# Mutating a nanobody against a putative pre-16S rRNA nuclease from Chthonomonas

Target: MKILGLDVGEKTIGVAISDEEERWAFPVQTIVRQEGWRRDMAAIRALVASEKIGRIVVGLPLTLEGQKGVQAQKVEAFLQILRRNVRIPIEVLDERFTTLEAERVLRSLESDFRRRKEVVDANAACLILQTYLDRRQHK

Starting nanobody, numbered sequentially like the target: EVQLVESGGGLVQTGDSLRLSCAASGSLSDSFGAAWFRQAPGKQRELVARVGLDGRTYYADFAKVRFTISRDTAKQTVYLQMSSLRPEDTAVYYCAVNDFFGQYWGQGTQVTVSS

This is the structural model for those sequences.
């Protein structure tokens, strides 16, 4: 089965999946978030079904002191809803490095490159998922 | 736009060492992850080694002792140092890179180890 990686932002959700052997991550798409949560959850459930996902990994951007800032609190609210909307295991990756690098890359883009912003979001999810896969295999 | 080019392959004898290189011709993001895969004739492609965005490394069991992955982020280059080569290491070796803009694969370099 495959693993789904999510990079949950305020306006978008970056999406990545693993291969069947759970070794390599691939960027898939970026979900544009809607008001409320129902359409976002429907999109995630559709991916879980169509890609035969057995596990979801969500990045949690903690502070350097390991504390939950505003961004982490928003991701935790998303996680509460997600746990009620899928029946597969959800794991959280305590990873701030990838989120900070994604934000740095986004700040360097000109405003007229919106399509590239969606690519960055999907690839950030891919890098988060790859970090999870690497760490899982090294334990 | 980004192209990966592997080099350093060739024909060697059992017990020899080789260093494979993989260079990007376009601009990668400042941070990137990379991996080496190999594919022997009639076999599935298999992971050899991986270096993550944070610099941590992972090796397949057959590679743990004999191979070392490294990267030079300033040169956008990934290396695989192979030592104590065996005939079963004969394969095409591919590099792969993940960054914030995409995933890239090289075209492969042949490594042949004679007995």
């Amino acid at each position: 089965m495959k693993i789904l990686g999510l990079d949950v932002g305020e306006k978008t959700i970056g999406v990545a999946i693993s291969d069947e052997e759970e070794r390599w991550a691939f960027p898939v798409q970026t979900i544009v978030r809607q008001e409320g949560w129902r359409r976002d959850m429907a999109a995630i459930r559709a991916l879980v079904a169509s890609e035969k996902i057995g596990r979801i990994v969500v990045g949690l951007p903690l502070t350097l002191e390991g504390q939950k800032g505003v961004q982490a609190q928003k991701v935790e609210a998303f996680l509460q809803i997600l746990r009620r909307n899928v029946r597969i295991p959800i794991e959280v990756l305590d990873e701030r490095f990838t989120t900070l690098e994604a934000e740095r890359v986004l700040r360097s883009l000109e405003s007229d490159f919106r399509r590239r912003k969606e690519v960055v979001d999907a690839n950030a999810a891919c890098l988060i998922l790859q970090t999870y896969l690497d760490r899982r295999q090294h334990k | 736009e980004v192209q990966l080019v592997e080099s350093g392959g060739g024909l060697v004898q059992t017990g020899d060492s080789l260093r494979l290189s993989c260079a990007a011709s376009g601009s990668l993001s400042d941070s990137f992850g990379a991996a080496w895969f190999r594919q022997a004739p009639g076999k599935q492609r298999e992971l050899v080694a991986r270096v993550g965005l944070d610099g941590r490394t992972y090796y397949a069991d057959f590679a743990k002792v004999r191979f070392t992955i490294s990267r030079d982020t300033a040169k956008q280059t990934v290396y695989l140092q192979m030592s104590s080569l065996r005939p079963e290491d004969t394969a095409v070796y591919y590099c792969a890179v993940n960054d914030f803009f995409g995933q890239y694969w090289g075209q492969g370099t042949q490594v042949t180890v004679s007995s």

All structures here are computed, and every gain, loss or tie in binding is a prediction rather than a measurement.

## G to A at position 33, R to S at position 56, F to Y at position 101

How does a mutation in each CDR affect the starting design? The modelled interface improves, and this becomes the running best.

Binder A33 packs against target W24 and Q130, where glycine had no steady contact. S56 removes a positive charge beside target R135, plausibly easing repulsion. Binder Y101 keeps the old ring's contacts with target R116 and V120 but leaves V105 and L109. The pose also shifts, so no single mutation can take the credit.

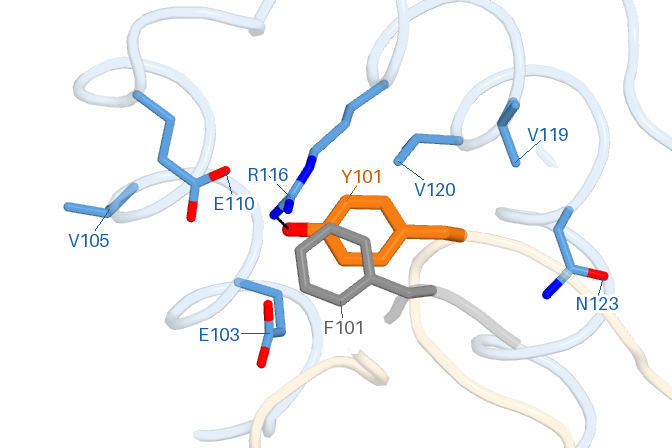
F to Y at position 101, with the old side chain gray, the new one orange and target residues, including V105, R116 and V120, blue. These views use one predicted model apiece and draw its polar contacts as dashes; some don't hold up in repeat predictions, and the text doesn't count them.

## T to L at position 57, Y to I at position 58, N to H at position 98

What follows from these CDR2 and CDR3 mutations? The modelled interaction gets weaker, so the running best stays.

Binder position 57 loses its backbone hydrogen bond to target Q137, and I58 cannot make tyrosine's bond to target E21. Binder H98 reaches target N123, C126 and L127 but gives up asparagine's bond to the A25 backbone. The lost hydrogen bonds may outweigh the new contacts.

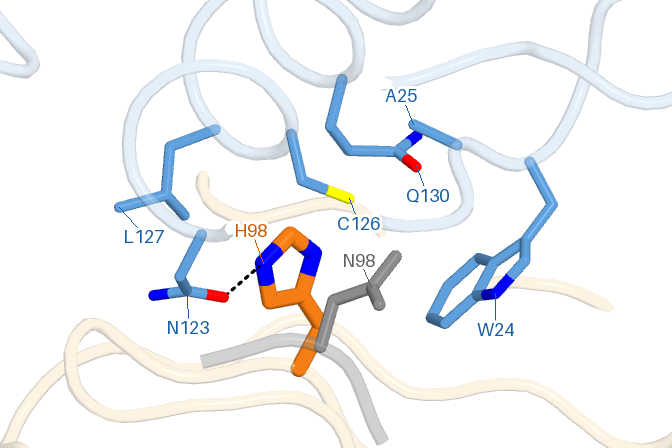
N to H at position 98, near target W24, A25 and N123.

## T to A at position 57, N to T at position 98, D to T at position 99

How do alanine and two threonines fare? The modelled interaction is about as strong as before, and the running best stands.

Binder A57 retains the backbone bond to target Q137, so that bond needs no threonine side chain. Binder T98 trades its bond to target A25 for packing on C126 and L127, while T99 loses the backbone bond to target N123. Gains and losses seem to cancel.

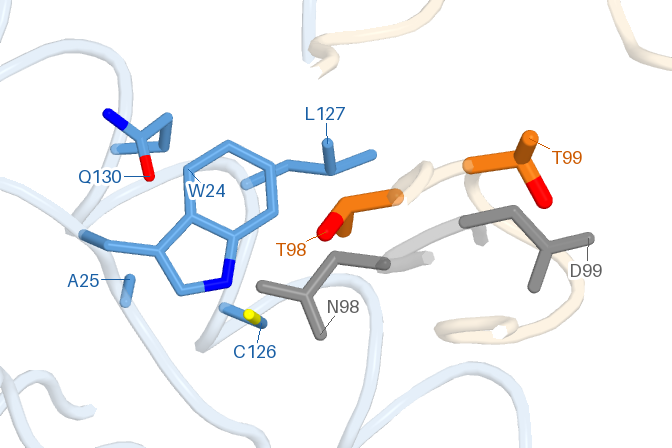
N to T at position 98 and D to T at position 99, by target W24, C126 and L127.

## R to A at position 50, G to P at position 52, A to M at position 96

What do these CDR2 and CDR3 replacements do? They are expected to reduce affinity sharply, and are dropped.

The nanobody cannot be placed reliably, so only the old contacts offer clues. Binder R50 formed a salt bridge with target D134 and hydrogen bonds to Q137 and the R23 backbone, which alanine's side chain cannot do. Proline may also strain CDR2, and methionine may crowd target W24, against which binder A96 rested.

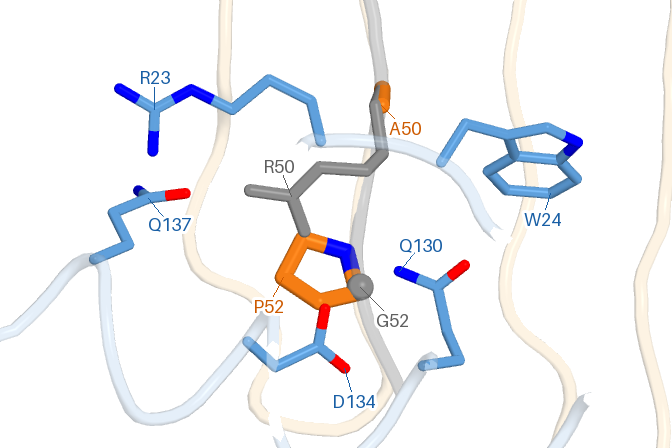
R to A at position 50 and G to P at position 52, laid onto the earlier pose near target R23, D134 and Q137.

## A to I at position 34, D to S at position 99, F to V at position 100

What happens when one CDR1 side chain grows and two in CDR3 shrink? The modelled interaction gets stronger, giving a new running best.

The pose shifts. Binder F100 lay against a patch including target R104, R107 and L127; V100 instead packs on target L109 and makes the backbone bond to N123 that position 99 gives up. Binder F32 now meets target C126, L127 and Q130, while I34, like alanine, only grazes target W24. The smaller CDR3 residues may allow a better overall fit.

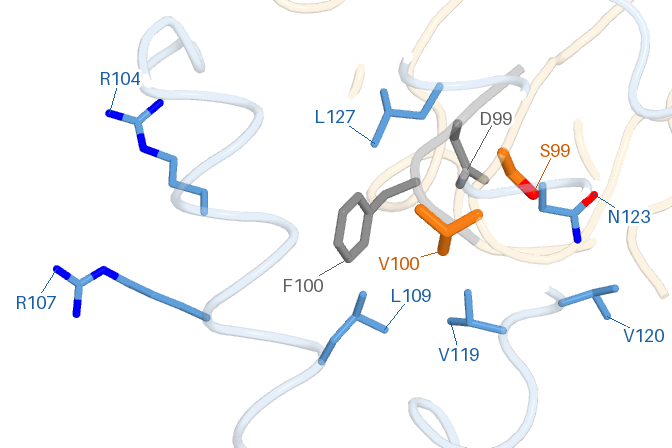
F to V at position 100 and D to S at position 99, among target L109, N123 and L127.

## S to M at position 29, L to H at position 53, N to W at position 98

How do methionine, histidine and tryptophan fare across the CDRs? The modelled interface deteriorates badly, and the running best is unchanged.

No dependable pose emerges. Binder N98 sat against target W24 and bonded to the A25 backbone, a site where tryptophan may be too bulky. Binder L53 had packed on target E101 and A102, whereas S29 hardly met the target.

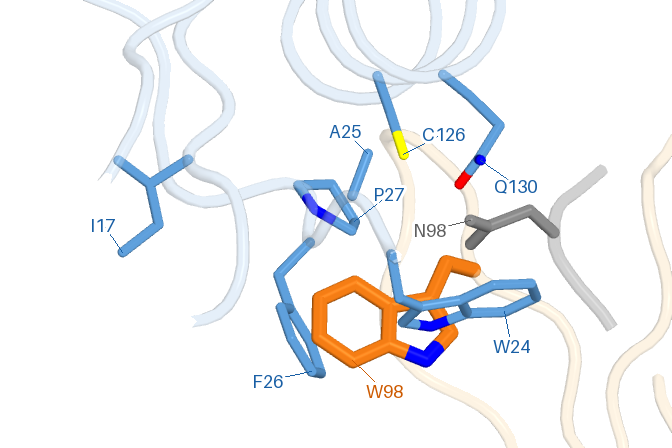
N to W at position 98, laid onto the earlier pose beside target W24, A25 and C126.

## D to G at position 30, L to S at position 53

What comes of smaller residues in CDR1 and CDR2? The pair is expected to enhance affinity, and joins the running best.

Neither new residue makes much contact, and binder S53 gives up leucine's packing on target E101 and A102. However, binder V100 gains target A102, V105 and L106. The benefit may therefore be indirect, with a nonpolar CDR3 side chain settling further onto a nonpolar helix face.

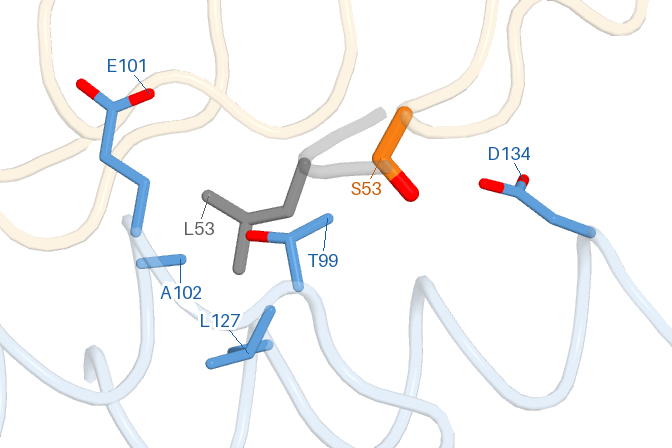
L to S at position 53, near target T99, E101 and A102.

## A to L at position 35, S to G at position 99, Y to L at position 101

What is the effect of two leucines and a glycine? The modelled interaction gets much weaker, and none is kept.

The model finds no trustworthy placement. Binder A35 packed on target W24, where leucine may not fit. Binder Y101 had come to cover target V105 and L109, and leucine lacks its broad ring. Glycine may also loosen CDR3.

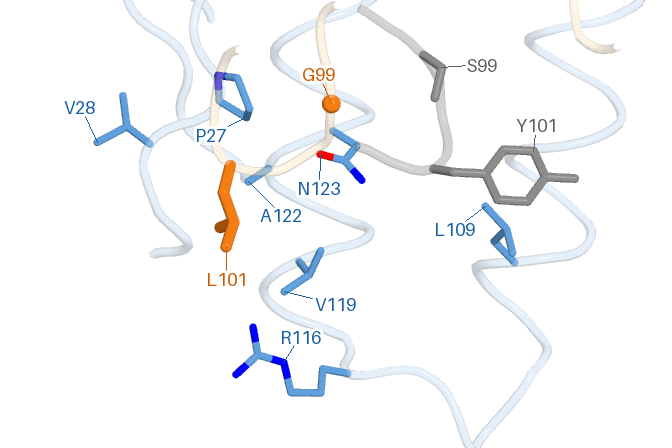
Y to L at position 101 and S to G at position 99, laid onto the earlier pose near target L109 and N123.

## F to Y at position 32, R to Q at position 50, N to L at position 98

How does altering polarity in every CDR play out? A large loss of affinity is expected, so the running best remains.

The pose is uncertain. Glutamine cannot reproduce binder R50's salt bridge to target D134, and leucine cannot make binder N98's side-chain hydrogen bonds at the site formed by target A25 and Q130. Binder Y32 adds a hydroxyl to a ring that packed on target C126 and L127. Any of these could contribute.

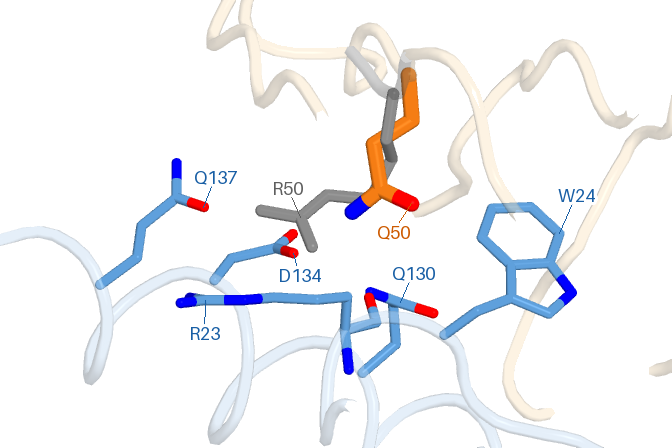
R to Q at position 50, laid onto the earlier pose near target R23, D134 and Q137.

## D to T at position 54, V to S at position 97, Y to V at position 101

What do these CDR2 and CDR3 mutations bring? The modelled interface deteriorates greatly, and they are set aside.

Binder V101 loses tyrosine's packing on target V105 and L109 and its backbone bond to N123, and binder V100 also leaves target L109. Uncovering this nonpolar patch probably costs more than T54 saves by removing a negative charge near target D134. Binder position 97 only brushes target W24 either way.

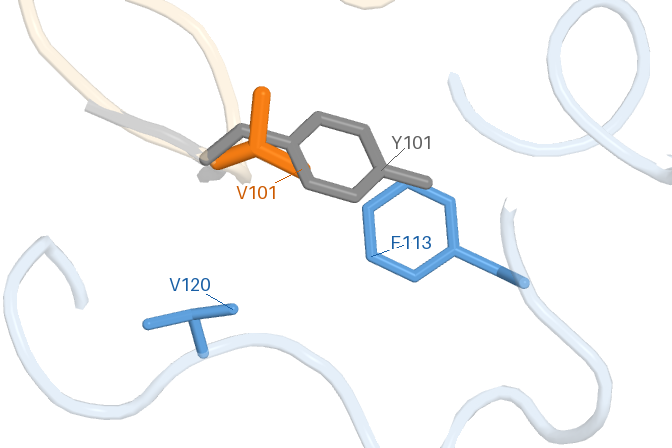
Y to V at position 101, with the old binder laid onto the new pose, near target F113 and V120.

## G to S at position 30, I to A at position 34, S to L at position 53

What if positions 34 and 53 revert while position 30 takes serine? Predicted affinity is essentially unchanged, and the running best holds.

Binder S30 hydrogen-bonds to target E103, and L53 packs on target L127, Q130 and T131. Binder F32, though, loses target C126, L127 and Q130, so one nonpolar side chain appears to substitute for another. A34 remains marginal.

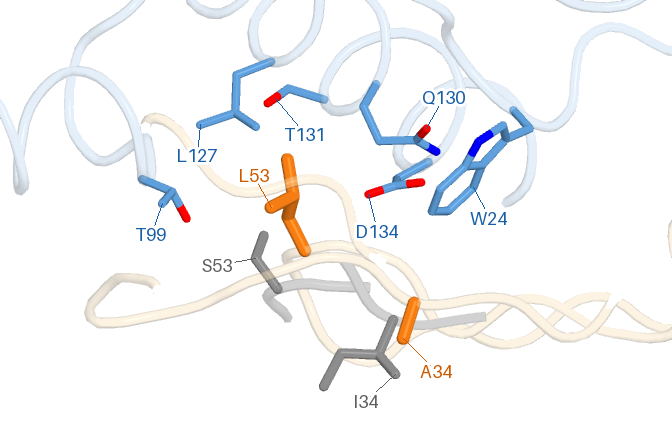
S to L at position 53 and I to A at position 34, with target W24, L127 and Q130.

## S to F at position 53, D to N at position 54, Y to F at position 101

How do two phenylalanines and an asparagine compare? The modelled interaction weakens, and they are not carried forward.

Binder F53 and N54 find no lasting contact. Binder F101 still covers target V105 and L109 and adds E118 and V119, but loses the backbone bond to N123. Binder V100 slips off target V105 and L106, suggesting that CDR3 sits less well.

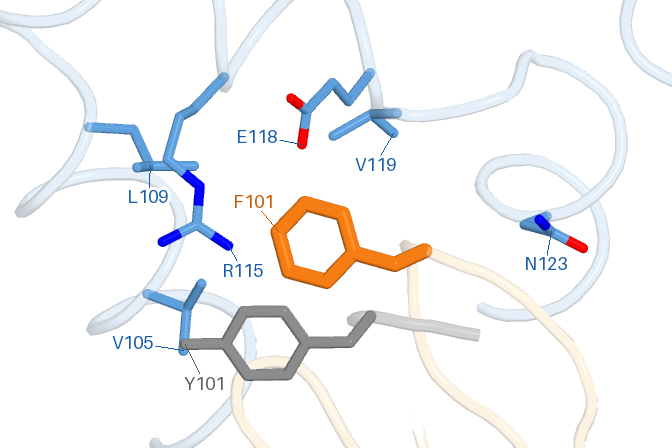
Y to F at position 101, beside target V105, L109 and N123.

## T to I at position 57, N to D at position 98, Y to N at position 101

Where do isoleucine in CDR2 and two polar CDR3 replacements lead? The modelled interface gets far worse, leaving the running best in place.

No reliable pose is found. Unlike binder N98, aspartate cannot donate a side-chain hydrogen bond to the target's A25 backbone, and it brings charge beside W24. Binder N101 is poorly suited to nonpolar target V105 and L109. Whether binder I57 keeps the backbone bond to target Q137 is unknown.

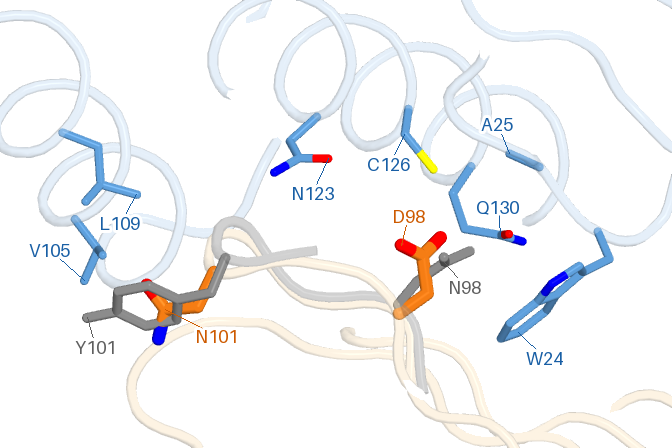
N to D at position 98 and Y to N at position 101, laid onto the earlier pose by target W24, A25 and L109.

## S to Y at position 53, Y to F at position 58, N to R at position 98

What results from these CDR2 aromatics and a CDR3 arginine? They are expected to reduce affinity severely, and are discarded.

The binder's placement is too doubtful to interpret. Long, charged arginine may not fit binder N98's site by target W24, A25 and Q130. Binder S53 made little contact and Y58 packed on target R23, which says little about their replacements.

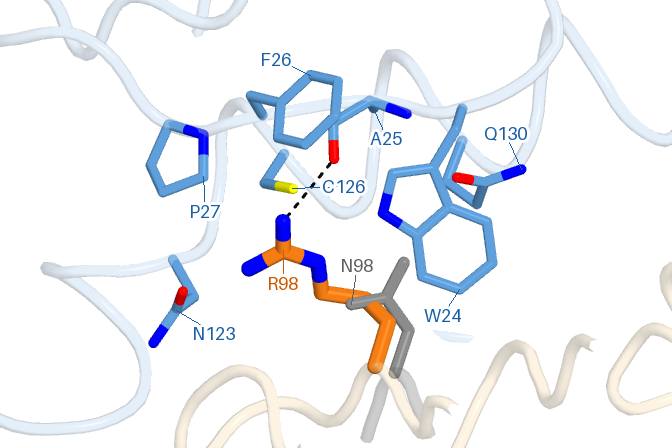
N to R at position 98, near target W24, A25 and Q130.

## S to N at position 56, S to I at position 99, Q to E at position 103

What does replacing two serines and a glutamine do? The modelled interaction becomes far weaker, and the running best is retained.

The model settles on no credible pose. Binder Q103 bonded to the target's A25 backbone and packed on F26 and P27; glutamate loses the amide donor and puts charge against nonpolar residues. Both binder serines made only faint contact, so their part is unclear.

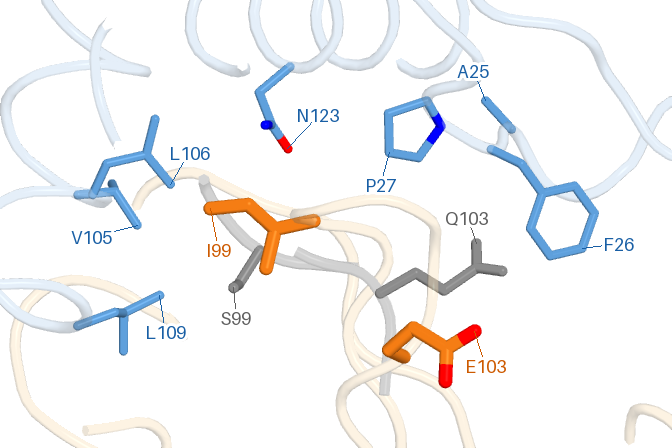
Q to E at position 103 and S to I at position 99, near target A25, F26, P27 and N123.

## What this target wants from a binder

The best design overall is the one completed by D to G at position 30 and L to S at position 53. It also carries A33, I34, S56, S99, V100 and Y101, and its modelled interface is confidently placed and far better than the starting one.

Final nanobody: EVQLVESGGGLVQTGDSLRLSCAASGSLSGSFAIAWFRQAPGKQRELVARVGSDGSTYYADFAKVRFTISRDTAKQTVYLQMSSLRPEDTAVYYCAVNSVYGQYWGQGTQVTVSS

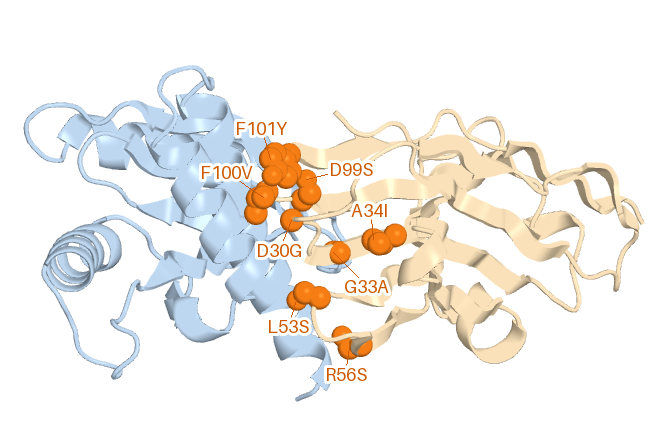
The whole final complex, with the target pale blue, the binder pale orange and side chains that differ from the start as orange spheres.

Because mutations came in groups, preferences at single positions are inferences. The predictions favor surrounding target W24 with small binder residues, A33, A35 and A96, alongside framework F37. They favor arginine at binder position 50 to pair with target D134 and bond to R23 and Q137, and neutral amides at positions 98 and 103 to bond to the target's A25 backbone. Threonine at 98 appears tolerable.

On the target's helices, the predictions favor compact, nonpolar V100 and aromatic Y101 over target V105 and L109, with both backbones bonded to N123. Target L127 and Q130 suit a nonpolar partner, either binder F32 or L53.

The predictions disfavor designs that remove binder R50, put large or charged residues at 98, charge position 103, strip the ring from 101, place rings at 53, or add bulk at 35, 57 or 96.